# Reading the interface between a nanobody and an ArsR-type domain

The target is an HTH arsR-type domain-containing protein, possibly one domain of a longer chain, and the binder is a 118-residue nanobody.

Target sequence: MNEILEQTLAALADPNRRRVIELLCDQPYTAGELAREIGLSPAALSRHLRVLKSIGMIAEVPLYSDARLRAYALRPQPMADLKTWVTNNEERWTRQMETLARRATSGS

Starting nanobody: QVQLVEYGGGSVQAGGYLRLSCVASGSVYSIVEVGWYRQAPGKERELVASIVSPRRIYYADSVKGRFTISRDNAKNTVYLQMNSLKPEDTAVYYCAALVLRPEPVDYWGQGTQVTVSS

Predicted starting complex, target first:
């Protein structure tokens, strides 16, 4: 049930993988473009891309213009799952703080 | 889901110009590439131009220098400016989007007719 969430959090613990995700939020990129933007060797980047791809956070897709060229893009579900978890817990916490604040002012 | 609608087709004399629009709605954040294809009667559909980002644009040799593809992210619209039109450009023009869901899937518009008279 939360296996995807756990893998997403583990992947995002690495600053290079976070940077990859941040770049892909803006647009798709090839591996060469990502290596240049982040300042990693091709080999170091390849390891990070393999991790992100294996857990379903990114996908590589062939382009219309050249099917041999691969662009990486974000897959929407793992980020949506993370957003939901954060939002649900923040809402729960906010409701509890509002309840405590009402009790403090009204003596309840 | 992504829905694509083409606008801007019509008839024009050779040497004229038209601008096509492809308006996208739905899950537009998952679009990887938008392409313009065309199909003349009795011919195979061919890629005319495509855009991934401002720095990654493709043009077919037959239209290079005459057609310009561009994107307005605020309007979720991709344009094809077609200048110096020739009778050979007569075709139905289709917008296509390559989308991740979670595997790559193509979405296609219904097409818009472009007719260039000599």
């Amino acid at each position: 049930m939360n296996e995807i969430l756990e893998q997403t959090l583990a992947a995002l613990a690495d600053p290079n993988r976070r940077r990859v995700i941040e770049l892909l939020c803006d647009q798709p990129y090839t591996a060469g473009e990502l290596a240049r933007e982040i300042g990693l060797s091709p080999a170091a980047l390849s390891r990070h891309l393999r991790v992100l791809k294996s857990i379903g956070m990114i996908a590589e897709v062939p382009l219309y213009s050249d099917a041999r060229l691969r662009a990486y893009a974000l897959r929407p579900q793992p980020m949506a799952d993370l957003k939901t978890w954060v939002t649900n817990n923040e809402e729960r916490w906010t409701r509890q703080m509002e309840t405590l604040a009402r009790r403090a002012t009204s003596g309840s | 889901q992504v829905q694509l609608v083409e606008y801007g087709g019509g008839s024009v004399q050779a040497g004229g110009y038209l601008r096509l629009s492809c308006v996208a709605s739905g899950s537009v954040y998952s679009i990887v590439e938008v392409g313009w294809y065309r199909q003349a009667p009795g011919k195979e559909r061919e890629l005319v131009a495509s855009i991934v980002s401002p720095r990654r644009i493709y043009y077919a040799d037959s239209v290079k220098g005459r057609f310009t593809i561009s994107r307005d992210n605020a309007k979720n619209t991709v344009y094809l400016q077609m200048n110096s039109l020739k009778p050979e450009d007569t075709a139905v023009y289709y917008c296509a989007a390559l989308v991740l869901r979670p595997e790559p899937v193509d979405y296609w518009g219904q097409g818009t007719q472009v007719t260039v008279s000599s």

The site takes in the target's loop from Val61 to Ser65, neighbouring strand residues such as Ala59 and Ala73, and the stretches around Pro28 and Arg75. Numbering runs sequentially along each chain, with no antibody scheme. All structures and binding outcomes here are computed, and none has been measured. Each variant is compared with the parent sequence, meaning the best design so far, and substitutions are always in the nanobody.

## 1. Val32 and Arg56

Changing valine 32 to leucine in CDR1 and arginine 56 to isoleucine in CDR2 weakens predicted binding. In the parent, Val32 rests against the target's Pro28 and Val61, while Arg56 touches target Thr30 and forms a salt bridge with target Glu33. The variant has no reliable pose. Leucine may crowd its spot and isoleucine cannot pair with a charge, but their effects are not separated.

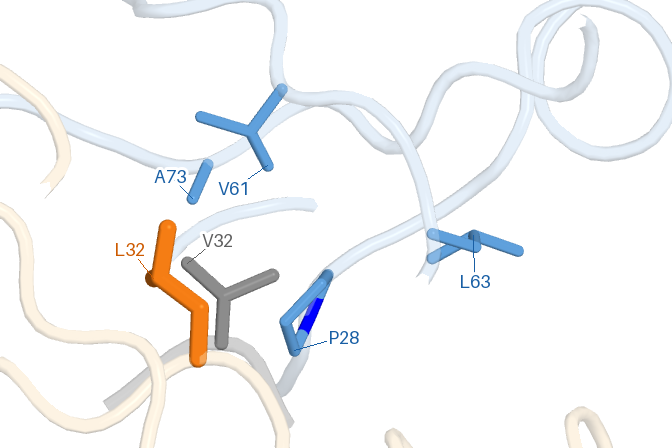
Valine 32 to leucine near target Pro28, Val61 and Leu63, with the old side chain gray, the new one orange and target residues blue. Here and below, any dashes link polar atoms that lie close in one sampled model; a bond that most other predictions lack is treated as absent in the text.

## 2. Val52 and Leu98

With valine 52 to tryptophan in CDR2 and leucine 98 to isoleucine in CDR3, predicted binding is essentially unchanged, and the parent stays. Tryptophan keeps valine's contacts with target Pro28 and Leu63 and also reaches the target's Tyr29, Thr30 and Ala71. Ile98 retains the backbone hydrogen bond to target Tyr64 and adds contact with Leu63, though the nanobody's Asp106 stops packing against Tyr64. Touching more of the target does not automatically improve a design.

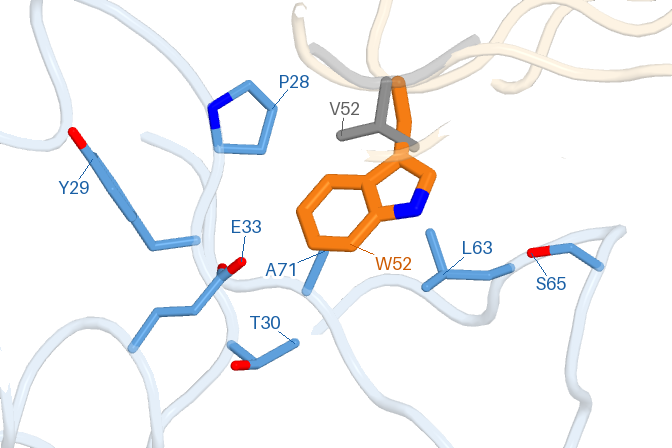
Valine 52 to tryptophan beside target Pro28, Tyr29, Thr30, Leu63 and Ala71.

## 3. Glu33 and Arg56

Glutamate 33 to isoleucine in CDR1, together with arginine 56 to asparagine, makes the modelled interaction much weaker. The nanobody's Glu33 normally lies against target Leu63 and Tyr64 and hydrogen-bonds to the Tyr64 backbone. An isoleucine side chain cannot make that bond, and asparagine cannot replace the Arg56 salt bridge. Either loss could explain why no convincing complex emerges.

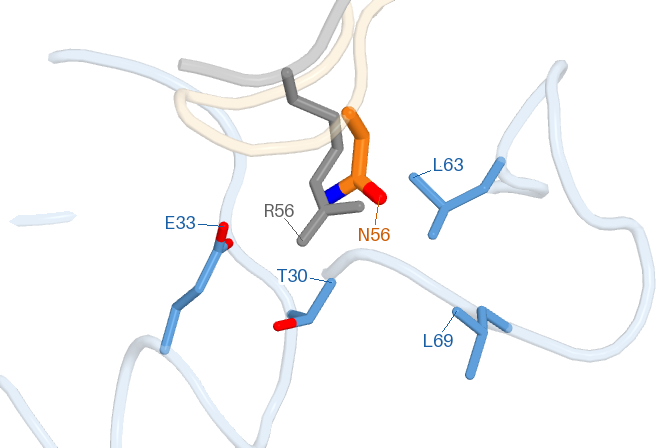
Arginine 56 to asparagine near the target's Thr30, Glu33 and Leu63.

## 4. Pro104

Predicted binding is weaker with proline 104 to phenylalanine in CDR3. Proline sits against target Val61, and the variant cannot be placed with confidence. Phenylalanine is also nonpolar, so the likelier problem is its shape or the loss of proline's restraint on the loop.

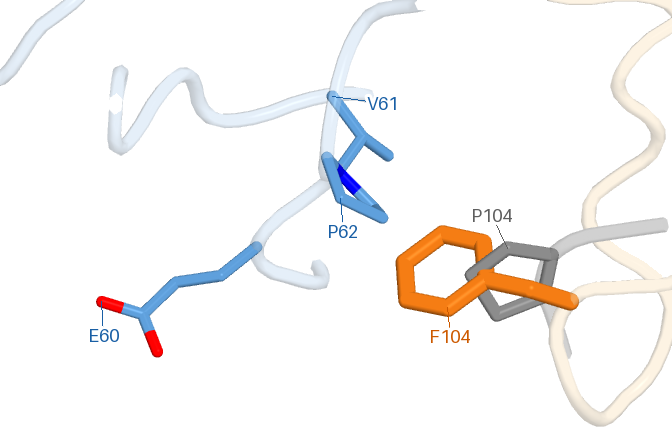
Proline 104 to phenylalanine beside target Glu60, Val61 and Pro62.

## 5. Pro102

The substitution proline 102 to arginine in CDR3 strengthens the modelled interaction, and this variant becomes the parent. Both residues hydrogen-bond through their backbone to target Arg75, and the new side chain shows no contact of its own. Nearby, the nanobody's Pro104 gains contact with target Pro62. Removing proline's constraint here may let the loop settle better.

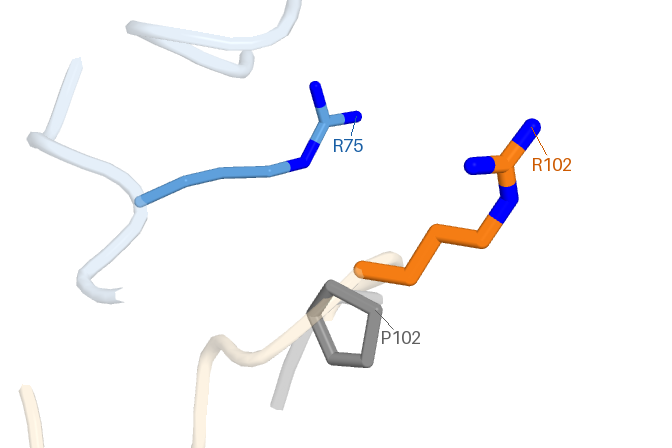
Proline 102 to arginine next to target Arg75.

## 6. Ser50

Taking serine 50 to leucine in CDR2 leaves predicted binding much weaker. Serine only grazes target Tyr64 and Ser65, yet the leucine variant has no dependable pose. A light contact need not mean spare room: this position probably has to stay small to accommodate the target loop.

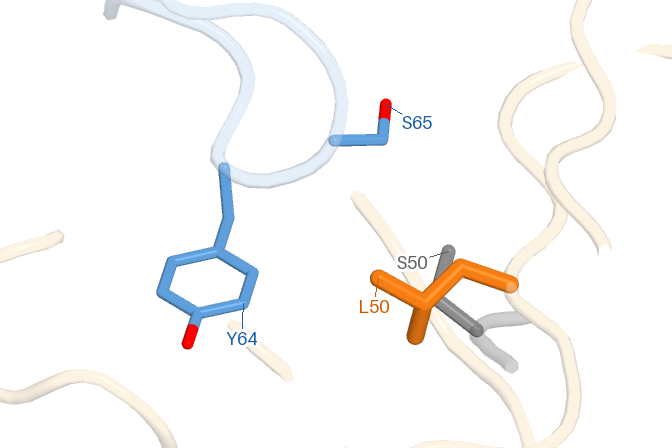
Serine 50 to leucine beside target Tyr64 and Ser65.

## 7. Leu100 and Arg101

The modelled interaction gets far weaker with leucine 100 to glutamate and arginine 101 to phenylalanine, both in CDR3. Leu100 covers a largely nonpolar patch formed by target Ala59, Val61, Ala73 and Arg75, whereas Arg101 just brushes Arg75 and Pro76. Putting a charge on that patch is a plausible cost, although the paired change and uncertain pose leave the cause open.

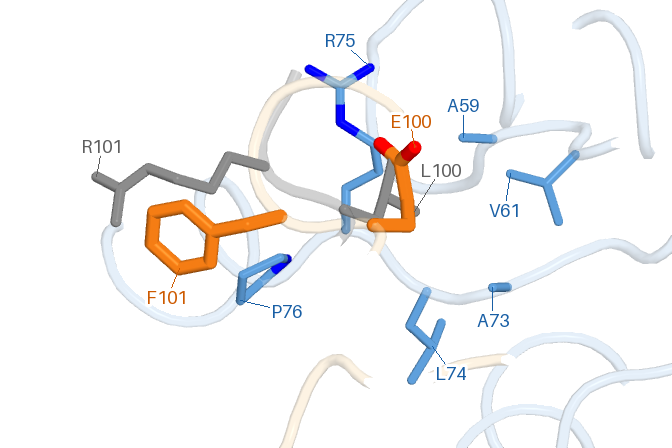
Leucine 100 to glutamate and arginine 101 to phenylalanine near target Ala59, Val61, Ala73, Arg75 and Pro76.

## 8. Leu98 and Arg102

Combining leucine 98 to tyrosine with arginine 102 to aspartate gives weaker predicted binding. Asp102 keeps the backbone bond to target Arg75 and adds a salt bridge with it. Tyr98 touches target Val61 and Tyr64 but lacks leucine's backbone bond to Tyr64, and the nanobody's Tyr37, Leu47 and Ala96 all lose contact with that residue. The disturbed packing around Tyr64 seems to outweigh the new charge pair.

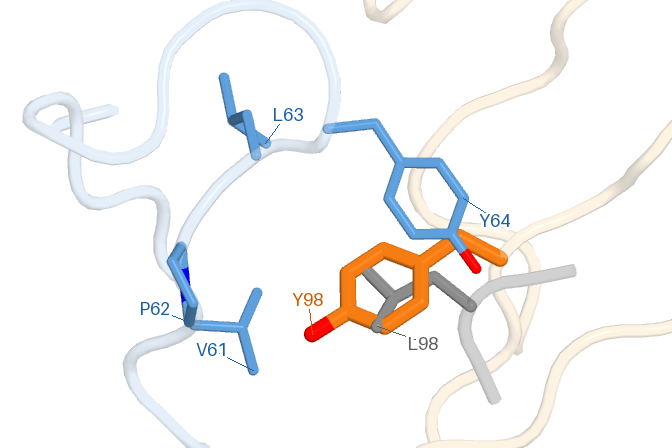
Leucine 98 to tyrosine alongside target Val61, Pro62, Leu63 and Tyr64.

## 9. Ser53 and Leu100

Serine 53 to phenylalanine in CDR2, plus leucine 100 to tyrosine, greatly weakens the modelled interaction. Ser53 has only a glancing contact with target Gln27, while Leu100 fits the patch around target Ala59 and Ala73. Either aromatic ring could be too bulky, and there is no trustworthy pose to show which.

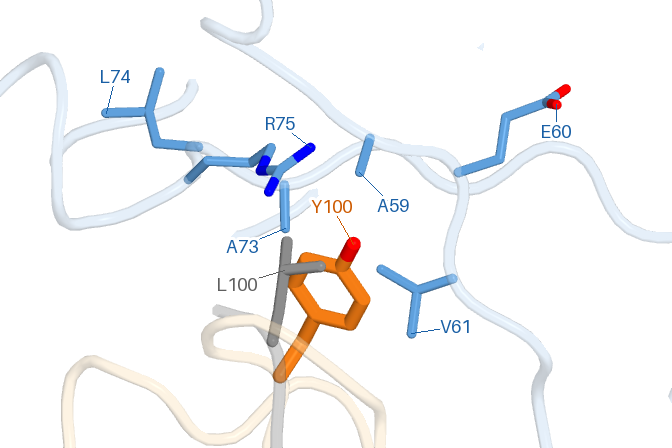
Leucine 100 to tyrosine near target Ala59, Val61, Ala73 and Arg75.

## 10. Val52 and Ser53

With valine 52 to isoleucine and serine 53 to threonine, predicted binding is stronger, and both substitutions are carried forward. Each adds a single carbon. Ile52 stays against target Pro28 and Leu63, and Thr53 skims target Asp26 as well as Gln27. The nanobody's Glu33 gains a hydrogen bond to target Ser65, and its Arg56 gains one to the Pro28 backbone. This suggests a snugger fit, though neither substitution can be credited alone.

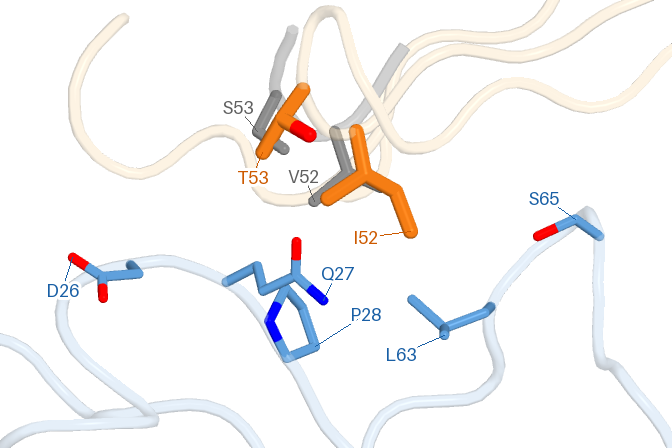
Valine 52 to isoleucine and serine 53 to threonine near target Asp26, Gln27, Pro28 and Leu63.

## 11. Ala97 and Arg101

Alanine 97 to tyrosine in CDR3, paired with arginine 101 to methionine, leaves the modelled interaction about level, so neither is kept. Position 97 retains its backbone bond to target Tyr64. Arg101 has a backbone bond to target Arg75 in the current parent, but methionine only brushes Arg75 and Pro76. Meanwhile the nanobody's Ser30 and Val32 gain contact with target Pro76 and Val61, respectively. Gains and losses may be cancelling.

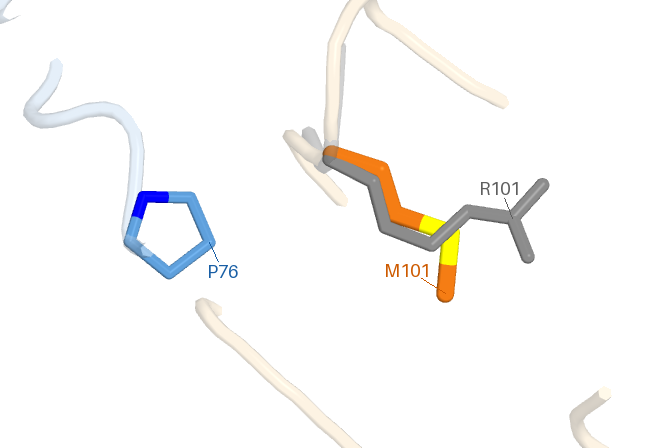
Arginine 101 to methionine near target Pro76.

## 12. Ser30 and Ser50

Predicted binding is far weaker after serine 30 to arginine in CDR1 and serine 50 to asparagine. Ser30 sits at the edge of target Pro76, and Ser50 lightly touches target Tyr64 and Ser65. No clear pose results. As with leucine in variant 6, position 50 may lack room for a larger residue, polar or not, but Arg30 could also be responsible.

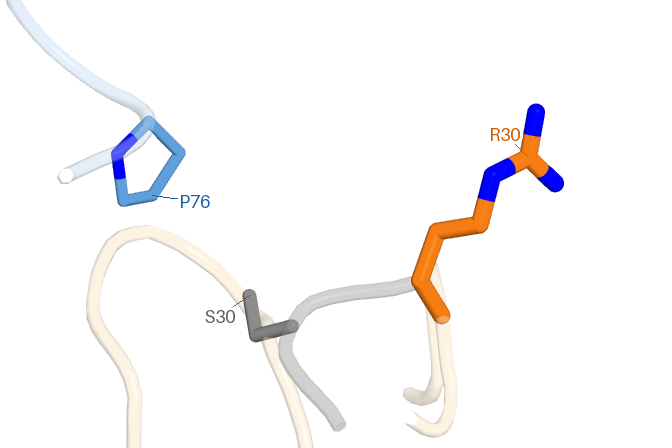
Serine 30 to arginine near target Pro76, with the variant overlaid on the earlier design's pose.

## 13. Glu33

On its own, glutamate 33 to isoleucine makes the modelled interaction much weaker. The nanobody's glutamate now hydrogen-bonds to the backbone of target Tyr64 and Ser65 and to the Ser65 side chain, while lying against Leu63 and Tyr64. Isoleucine offers only nonpolar contact and yields no credible complex. The polar bonds appear central, and this substitution may also account for variant 3.

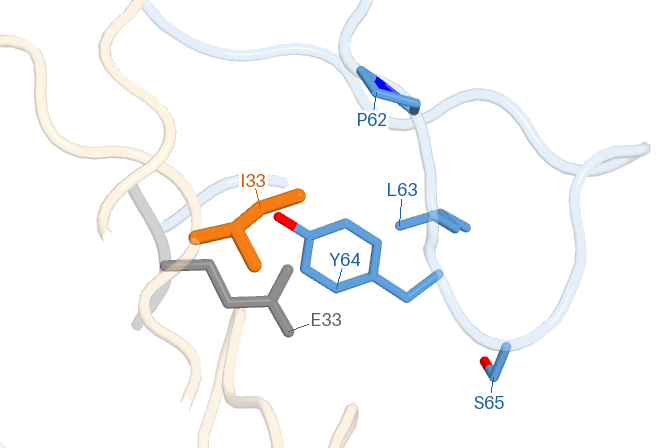
Glutamate 33 to isoleucine beside target Leu63, Tyr64 and Ser65.

## 14. Ala97

Changing alanine 97 to arginine leaves predicted binding much weaker. Alanine binds target Tyr64 through its backbone, and the arginine variant's placement is uncertain. Since tyrosine is accommodated in variant 11, size alone is an unlikely explanation. The charge may instead unsettle the base of CDR3.

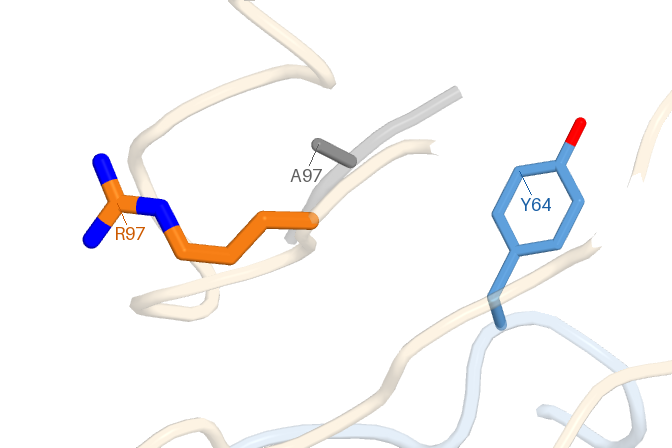
Alanine 97 to arginine near target Tyr64.

## 15. Val32

The modelled interaction weakens sharply with valine 32 to proline. Valine leans on target Pro28, and the variant finds no well-defined pose. Proline restricts the backbone and removes its amide hydrogen, which could distort CDR1 right beside the nanobody's Glu33.

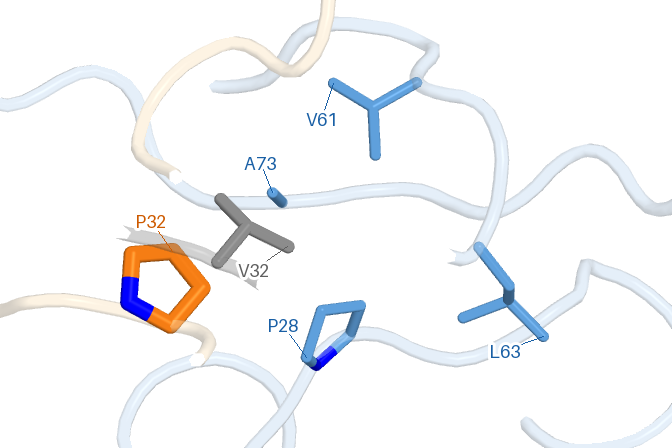
Valine 32 to proline near target Pro28, Val61 and Leu63.

## 16. Val34 and Leu98

Valine 34 to leucine in CDR1 and leucine 98 to proline together give much weaker predicted binding. Val34 hardly reaches target Tyr64, but Leu98 lies along target Pro62, Leu63 and Tyr64 and makes a backbone bond to Tyr64. Proline could disrupt that backbone arrangement, though without a reliable pose crowding by Leu34 remains possible too.

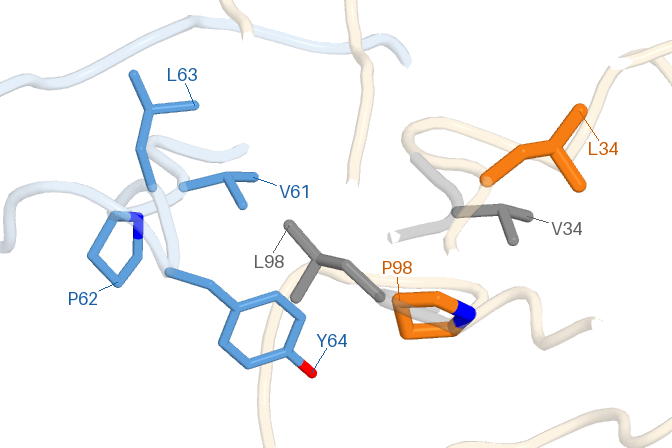
Leucine 98 to proline and valine 34 to leucine near target Pro62, Leu63 and Tyr64.

## 17. Tyr29 and Pro104

With tyrosine 29 to phenylalanine in CDR1 and proline 104 to valine, the modelled interaction gets weaker. Neither residue at nanobody position 29 makes a consistent target contact. Val104 still touches target Val61 and Pro62, but the nanobody's Leu98 loses contact with Leu63 and its Leu100 with Val61. Together with variant 4, this suggests that Pro104 helps shape CDR3, although Phe29 may contribute.

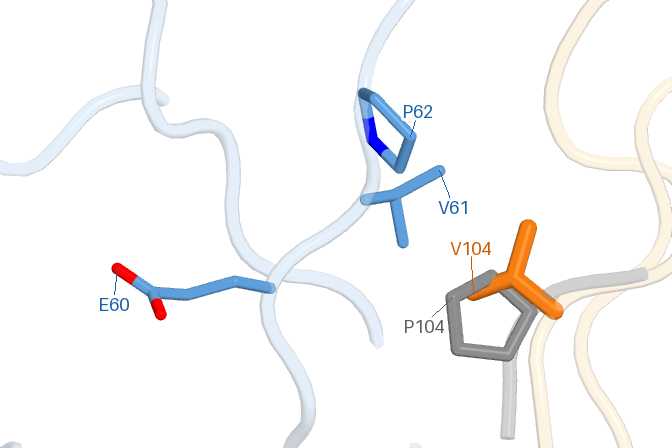
Proline 104 to valine beside target Glu60, Val61 and Pro62.

## 18. Ala97 and Val105

Alanine 97 to tyrosine with valine 105 to threonine, both in CDR3, makes predicted binding stronger, and both are kept. Tyr97 preserves the backbone bond to target Tyr64, and position 105 has no lasting target contact before or after. The nanobody's Val32 gains contact with target Val61 and its Arg56 hydrogen-bonds to target Gln27, while its Leu98 loses contact with target Leu63. These shifts do not clearly explain the gain, and neither substitution is tested alone.

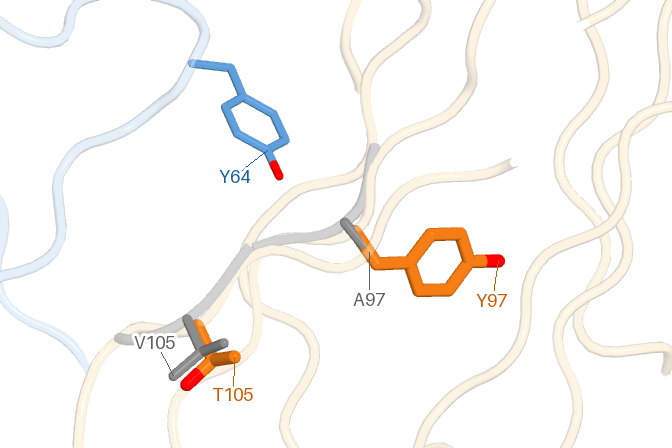
Alanine 97 to tyrosine and valine 105 to threonine near target Tyr64.

## The resulting design

Variant 18 is the best overall, with a confidently modelled interface and far stronger predicted binding than the starting nanobody. It carries valine 52 to isoleucine, serine 53 to threonine, alanine 97 to tyrosine, proline 102 to arginine and valine 105 to threonine.

Final nanobody: QVQLVEYGGGSVQAGGYLRLSCVASGSVYSIVEVGWYRQAPGKERELVASIITPRRIYYADSVKGRFTISRDNAKNTVYLQMNSLKPEDTAVYYCAYLVLRREPTDYWGQGTQVTVSS

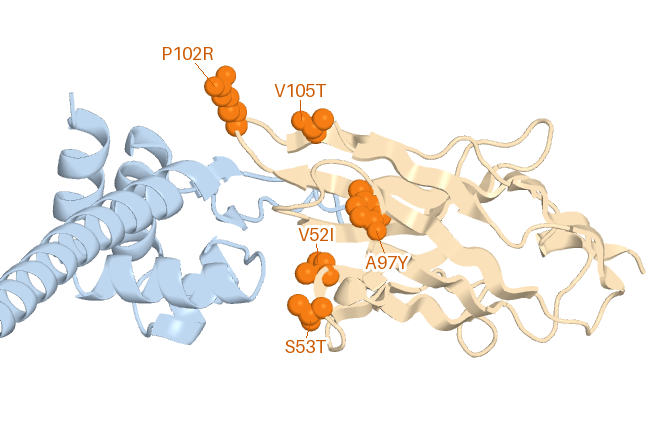
The whole final complex, with the target pale blue, the nanobody pale orange and side chains that differ from the start shown as orange spheres.

## What this target wants from a binder

The predictions favor a close fit around target Tyr64. The nanobody's Tyr37, Leu47, Ala96, Leu98 and Asp106 pack against it, and positions 97 and 98 hold it through backbone hydrogen bonds. They also favor glutamate at nanobody position 33, bonding to the Tyr64 and Ser65 stretch, and a small serine at position 50.

Around that centre, the models favor moderately sized aliphatic side chains on the nanobody: Val32 and Ile52 against target Pro28, and Leu100 on the patch of target Ala59, Val61 and Ala73. In CDR3 they favor proline at 104 but arginine over proline at 102, with the backbone at 101 and 102 bonding to target Arg75. Nanobody Arg56 supplies hydrogen bonds to target Gln27 and Pro28.

On the nanobody, the predictions argue against isoleucine at 33, added bulk at 50, proline at 32, arginine at 97 and phenylalanine at 104. Paired substitutions also caution, less firmly, against tyrosine or proline at 98 and glutamate or tyrosine at 100. Above all, they favor preserving the packing around target Tyr64 over adding a contact or salt bridge at its expense.